Designing a nanobody against emfourin

The target is emfourin, a protealysin inhibitor from an unclassified Streptomyces. The site is mainly a loop and the helix that follows it.

Target sequence: MDITVIRTGGQGGRPRRATLTTSDPEMADLARRAVAEGHGTPPVGGPEGFSYEITVDDAAVYCADPRLTTAQAHLITEVFQQAG

Starting nanobody: QVQLQESGGGLVQAGGSLRLSCAASERLSSDYGVGWFRQGPGKEREFAAAILWASTFTYYADSVKGRFTISRDNDKNTVYLQMNSLKPDDTAVYYCAAGKIDYVDELLRPEVYSYWGQGTQVTVSS

Co-folded model of the target and the binder:
Amino acid sequence: MDITVIRTGGQGGRPRRATLTTSDPEMADLARRAVAEGHGTPPVGGPEGFSYEITVDDAAVYCADPRLTTAQAHLITEVFQQAG
Amino acid sequence: QVQLQESGGGLVQAGGSLRLSCAASERLSSDYGVGWFRQGPGKEREFAAAILWASTFTYYADSVKGRFTISRDNDKNTVYLQMNSLKPDDTAVYYCAAGKIDYVDELLRPEVYSYWGQGTQVTVSS
Repeated sequence: MDITVIRTGGQGGRPRRATLTTSDPEMADLARRAVAEGHGTPPVGGPEGFSYEITVDDAAVYCADPRLTTAQAHLITEVFQQAG
Repeated sequence: QVQLQESGGGLVQAGGSLRLSCAASERLSSDYGVGWFRQGPGKEREFAAAILWASTFTYYADSVKGRFTISRDNDKNTVYLQMNSLKPDDTAVYYCAAGKIDYVDELLRPEVYSYWGQGTQVTVSS
């Protein structure tokens, strides 16, 4: 399973990208939950905060501050920590 | 039932620092937010900072951004609030709170927090 997270937005920041390849069943379950709760197109977010594109094995969904689900927040955390 | 115990309050001079701790009596699930709220003399309780448990997602009130840092130690079931550049206006009772959330923006809302500590006093003298 390949998981890519692209973070955009914030004030003047560069986009950040991380990719994690994993066979951990707990990560796979987290990724499926985060995708199921995502949007098919980028949501209209608040005036501040980040927007995210989460891609799992070629399927992409979108989410953004401030309405991230807990599964999305944890997936983003783990991908940036483990891929780093 | 989760019990929360705050510690680390005290008297400090303006410009000084304190570190508050909030220990939970049992392991929190990843769906929990942990937050700090404060109530100054004659004021209503207000949000200060919060973190989604076991994550890097943190939120701060505008009045404390850049001065306060929330962090956690998963092994100790403990959340910390590092308070730097303290001002007399930061004088308050600081409450730790925990509650289950579905969305990270709920961390700012006191009504999602089911468990509250007894509070620890922070006094900042001029």

All structures and binding effects described here are computed, not measured. Residues are numbered sequentially along each chain, without an antibody scheme.

At the start, the nanobody's CDR3 loop pairs backbone to backbone with target Pro66, Leu68 and Thr70, while CDR1 and CDR2 meet the helix around target His74. Each mutant alters the incumbent, the best design so far, and is compared with it.

1. Q: What does Ile101Tyr do in CDR3? A: Predicted affinity falls, so the incumbent stays. Ile101 packs against target Thr70, whereas the mutant has no reliable pose. A larger, polar ring may fit poorly beside the paired backbones.

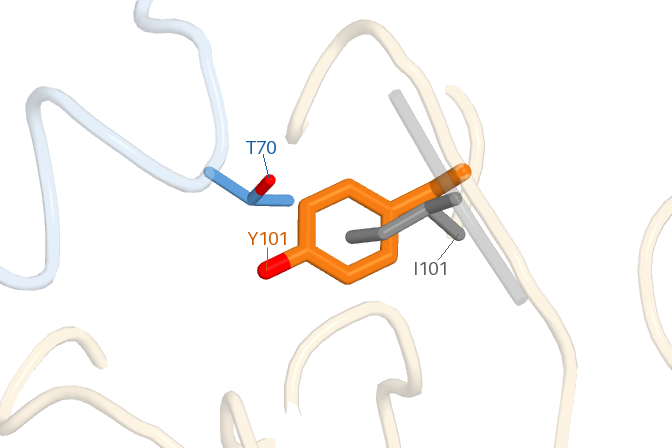
Ile101Tyr is laid onto the incumbent's pose by target Thr70, with the old side chain gray, the new one orange and target residues blue. The close-ups each come from a single predicted structure, whose polar contacts are dashed; the text goes by what most predictions agree on, which may be fewer bonds.

2. Q: How does Trp53Leu fare in CDR2? A: It is expected to reduce affinity and is dropped. Trp53 hydrogen-bonds to target His74 only through its backbone, which leucine also has. That contact does not explain why the mutant's placement becomes uncertain.

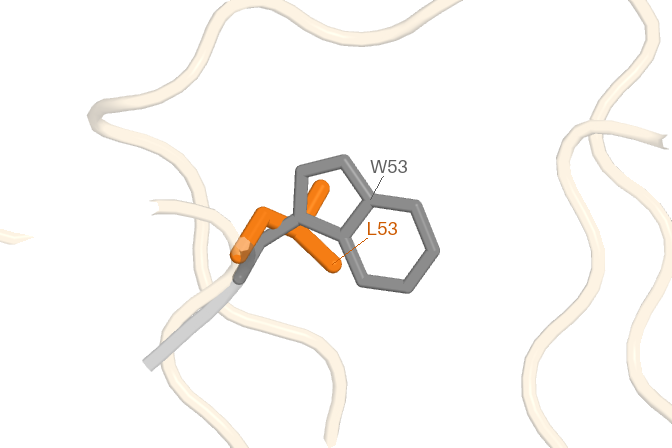
Trp53Leu is shown with no target residue near enough to draw.

3. Q: What follows from Ala54Ser + Asp105Trp, in CDR2 and CDR3? A: Predicted binding is reduced, and neither is kept. Ala54 makes a backbone hydrogen bond to target His74. Asp105 bonds to the backbone of target Pro66 and forms a salt bridge with target Arg67. No dependable pose emerges; losing the charge pair is a plausible cause, but the mutations are not separated.

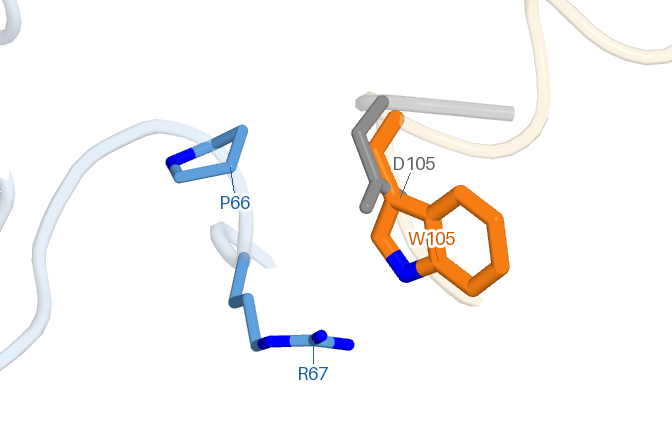
Asp105Trp is shown beside target Pro66 and Arg67.

4. Q: What is the effect of Phe57His in CDR2? A: It is predicted to weaken binding and is discarded. Phe57 lies against a largely hydrophobic patch of target Tyr52, Leu68, Ala73 and Ile76. Histidine, smaller and more polar, probably suits it less well, and the complex cannot be modelled with confidence.

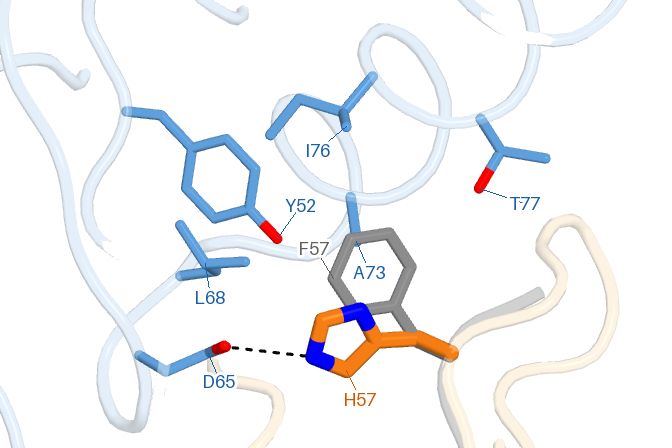
Phe57His is shown among target Tyr52, Leu68, Ala73 and Ile76.

5. Q: And Phe57Ile + Tyr103Met? A: Predicted affinity drops, leaving the incumbent in place. The pair removes one ring from the hydrophobic patch and another, in CDR3, from against target Arg67 and Thr69. The resulting pose is unclear, and either loss could matter.

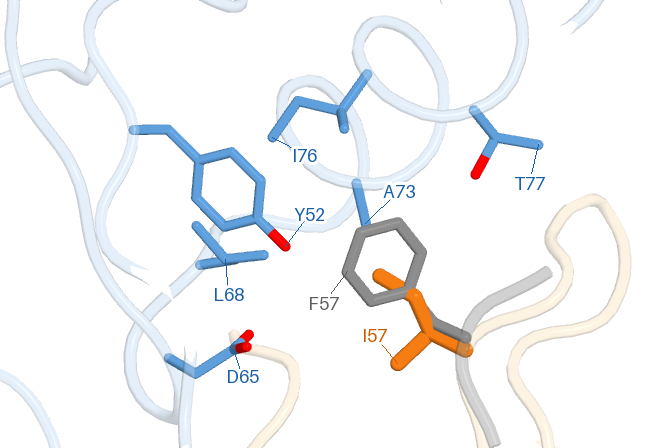
Phe57Ile is shown near target Tyr52, Leu68, Ala73 and Ile76.

6. Q: What happens with Thr56Val in CDR2? A: Predicted binding is reduced, so threonine stays. Thr56 packs on target Thr77 and hydrogen-bonds to it through both backbone and side chain. Valine has a similar shape but no hydroxyl and yields no settled pose, suggesting that the side-chain bond matters.

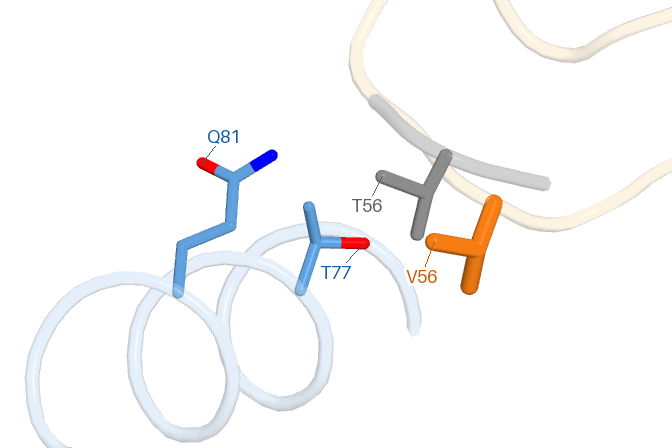
Thr56Val is shown beside target Thr77 and Gln81.

7. Q: What about Ser55Asp + Glu106Pro, in CDR2 and CDR3? A: Predicted affinity falls sharply, and both are rejected. Ser55 only grazes target His74 and Thr77, and Glu106 has no lasting target contact, so lost contacts hardly explain the mutant's unreliable pose. A new charge against the helix or a proline distorting CDR3 could be responsible.

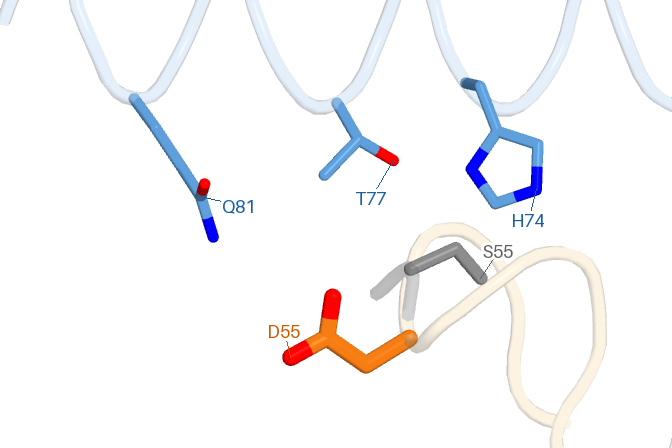
Ser55Asp is laid onto the incumbent's pose near target His74, Thr77 and Gln81.

8. Q: How does Leu52Phe + Ser55Gly compare in CDR2? A: The pair is expected to reduce affinity and is set aside. Leu52 rests on target Thr70 and His74, but the mutant cannot be placed with certainty. Phenylalanine may crowd the helix, or glycine may loosen the loop.

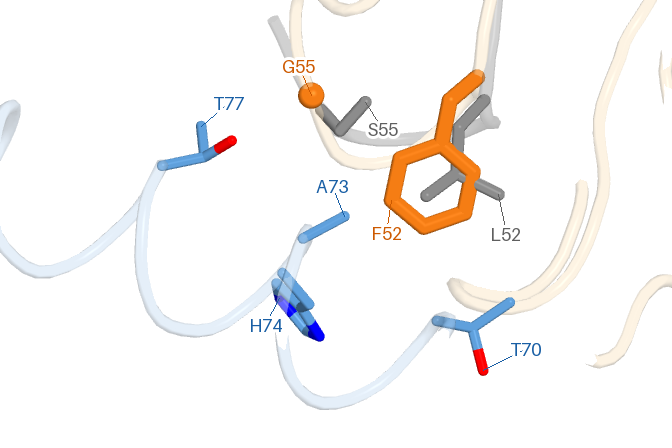
Leu52Phe + Ser55Gly is shown with target Thr70, Ala73, His74 and Thr77.

9. Q: What does Thr56Arg do? A: It is predicted to weaken binding, and the incumbent stands. No trustworthy pose results. Arginine can donate hydrogen bonds, but its long, charged side chain probably cannot reproduce threonine's short-range bond to target Thr77.

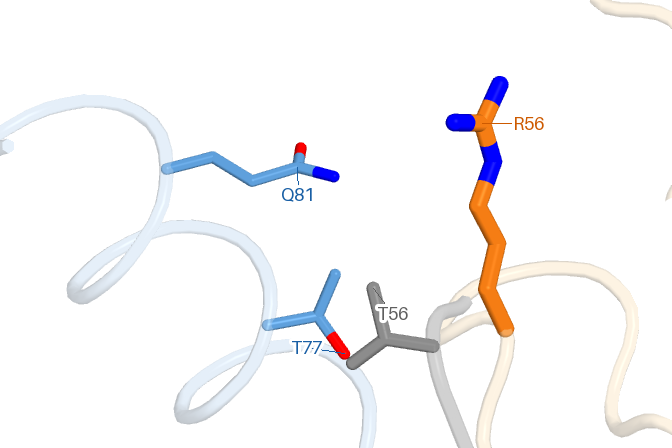
Thr56Arg is laid onto the incumbent's pose near target Thr77 and Gln81.

10. Q: What comes of Phe57Val? A: Predicted affinity falls, so Phe57 remains. Valine is hydrophobic but probably too small to span the patch from target Tyr52 to Ile76, and the mutant's position on the target is uncertain.

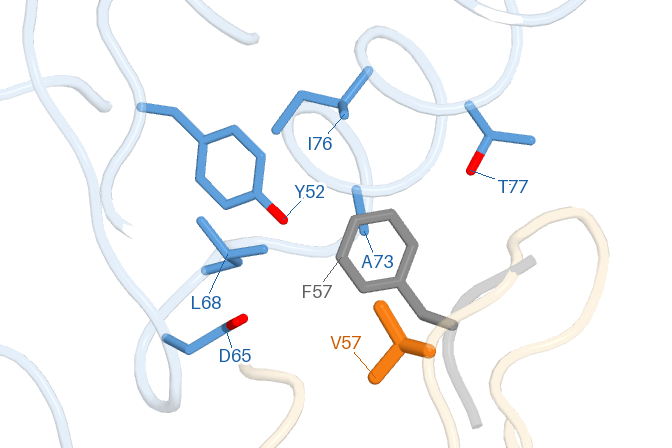
Phe57Val is shown among target Tyr52, Leu68, Ala73 and Ile76.

11. Q: What about Ala54Tyr + Val104Met, in CDR2 and CDR3? A: Predicted binding is improved, and this mutant becomes the incumbent. Met104 keeps valine's backbone bond and packing with target Leu68, and its longer side chain also reaches target Thr70 and Ala73. Tyr54 retains the backbone bond to target His74, while binder Trp53 loses its own. Methionine's wider packing may explain the gain, though neither mutation is tested alone.

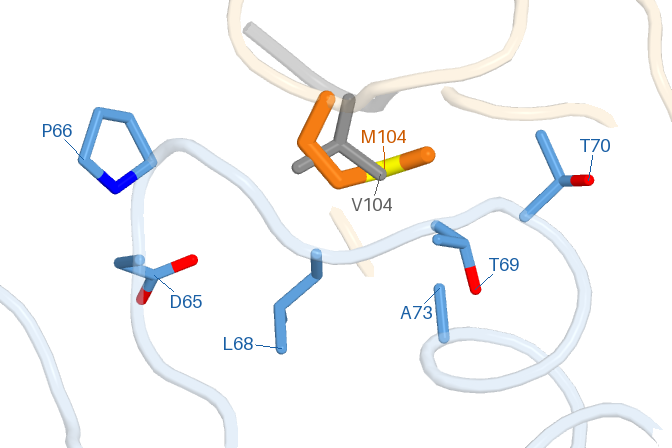
Val104Met is shown with target Leu68, Thr70 and Ala73.

12. Q: How does Ser55Thr fare? A: It is expected to enhance affinity and is carried forward. Where serine brushed the helix, threonine packs on target Ala73 and His74, presumably helped by its extra methyl group. The gain comes even though binder Leu52 and Tyr54 lose their packing and backbone bond, respectively, with His74.

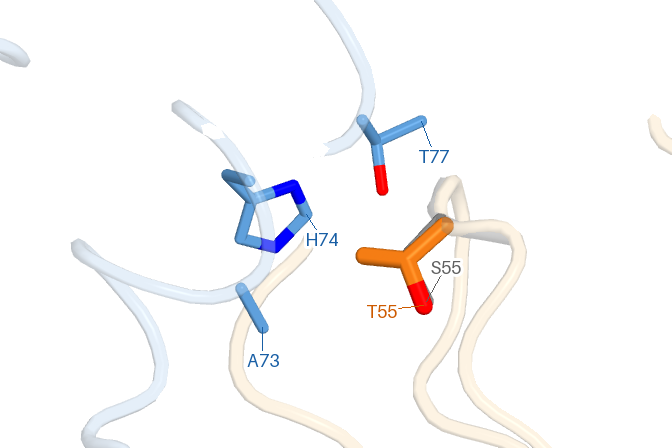
Ser55Thr is shown beside target Ala73, His74 and Thr77.

13. Q: What is the effect of Ser30Trp in CDR1? A: Predicted affinity rises, giving a new incumbent. Serine contacts only target His74. Tryptophan keeps that packing and backbone bond and extends over target Arg33, Thr70 and Ala71, so the broad ring probably helps by covering more surface. Binder Ile101 meanwhile trades its packing on Thr70 for a backbone hydrogen bond.

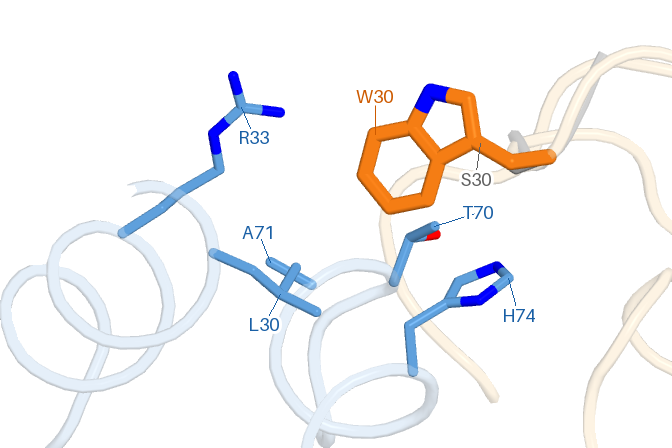
Ser30Trp is shown with target Leu30, Arg33, Thr70, Ala71 and His74.

14. Q: What does Tyr59Phe do in CDR2? A: Predicted binding is reduced, so tyrosine stays. Removing the hydroxyl ends the hydrogen bond to target Asp65 and leaves the ring without steady contact. A salt bridge from binder framework residue Lys65 to target Glu48 also disappears. The hydroxyl appears to secure this edge of the interface.

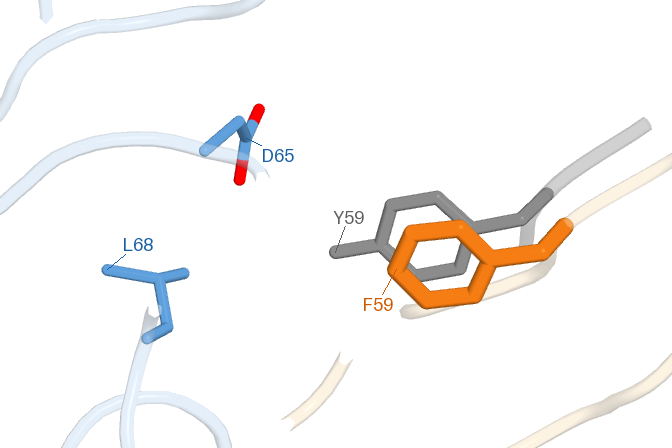
Tyr59Phe is shown near target Asp65 and Leu68.

15. Q: And Phe57Met? A: It is predicted to weaken binding greatly and is dropped. Phenylalanine's packing on the hydrophobic patch gives way to an unresolved pose. Together with the histidine and valine results, this suggests that the patch needs a broad, nonpolar ring.

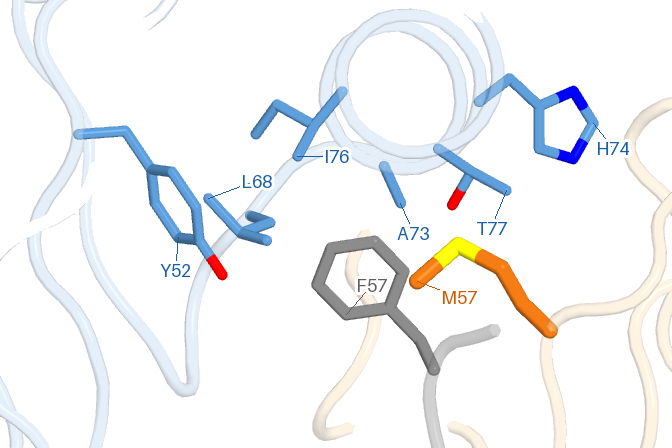
Phe57Met is shown among target Tyr52, Leu68, Ala73 and Ile76.

16. Q: What happens with Thr56Glu? A: Predicted affinity falls, and the incumbent is retained. Both hydrogen bonds to target Thr77 vanish, and glutamate only skims Thr77 and nearby Gln81. Like valine and arginine, it lacks the short hydroxyl side chain that seems to fit here.

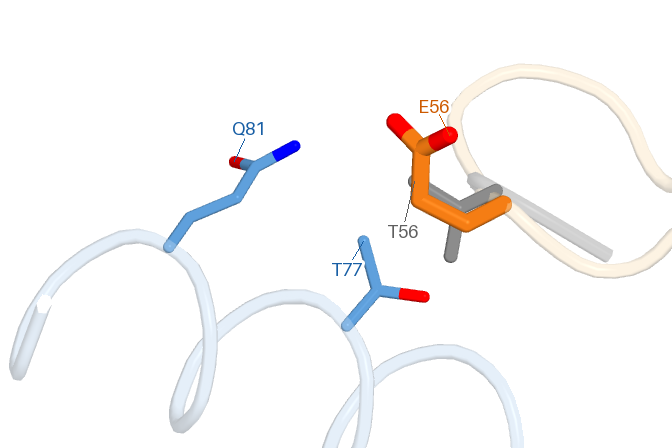
Thr56Glu is shown beside target Thr77 and Gln81.

17. Q: How does Thr55His compare? A: It is expected to reduce affinity severely, so threonine is kept. In the incumbent, Thr55 packs on target His74 and Thr77, whereas the mutant has no convincing pose. The ring is probably too bulky so close to the helix.

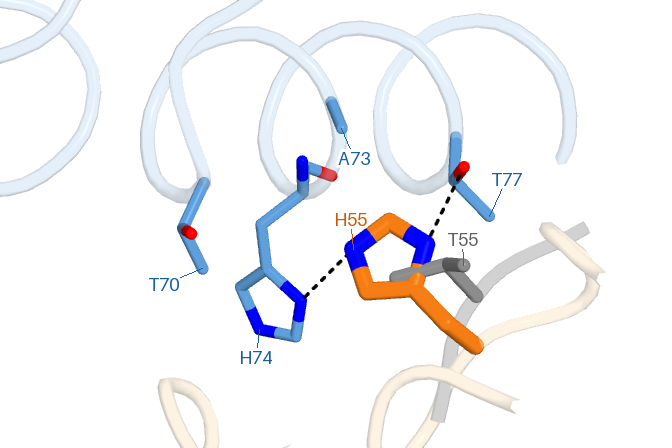
Thr55His is shown with target Thr70, Ala73, His74 and Thr77.

The best design overall is mutant 13, carrying Ser30Trp + Ala54Tyr + Ser55Thr + Val104Met. Its predicted binding is far better than at the start, and its interface is modelled with confidence.

Final nanobody: QVQLQESGGGLVQAGGSLRLSCAASERLSWDYGVGWFRQGPGKEREFAAAILWYTTFTYYADSVKGRFTISRDNDKNTVYLQMNSLKPDDTAVYYCAAGKIDYMDELLRPEVYSYWGQGTQVTVSS

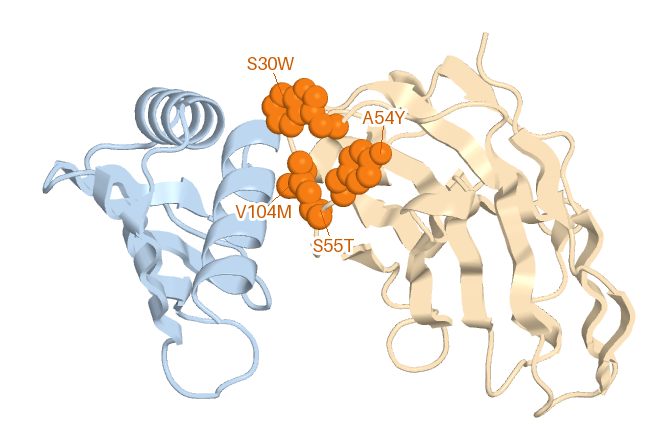
The final complex is shown with the target pale blue, the binder pale orange and the changed side chains as orange spheres.

What does this target want from a binder? The predictions favor a CDR3 whose residues 102, 104 and 105 pair with the backbone of target Thr70, Leu68 and Pro66. The best design has Ile101 alongside, Met104 reaching toward the helix, and Tyr103 and Asp105 meeting target Arg67, though the last three are never changed singly.

In CDR2, they favor phenylalanine at 57 for the hydrophobic patch, compact threonines at 55 and 56 against the helix, and tyrosine at 59 for its hydroxyl bond to target Asp65. Trp53 is preferred to leucine for reasons the contacts leave open. In CDR1, they favor a broad tryptophan at 30, spanning target Arg33 to His74.

The predictions argue against polar or nonaromatic replacements at binder position 57, losing the hydroxyl at 56 or 59, histidine at 55 and tyrosine at 101.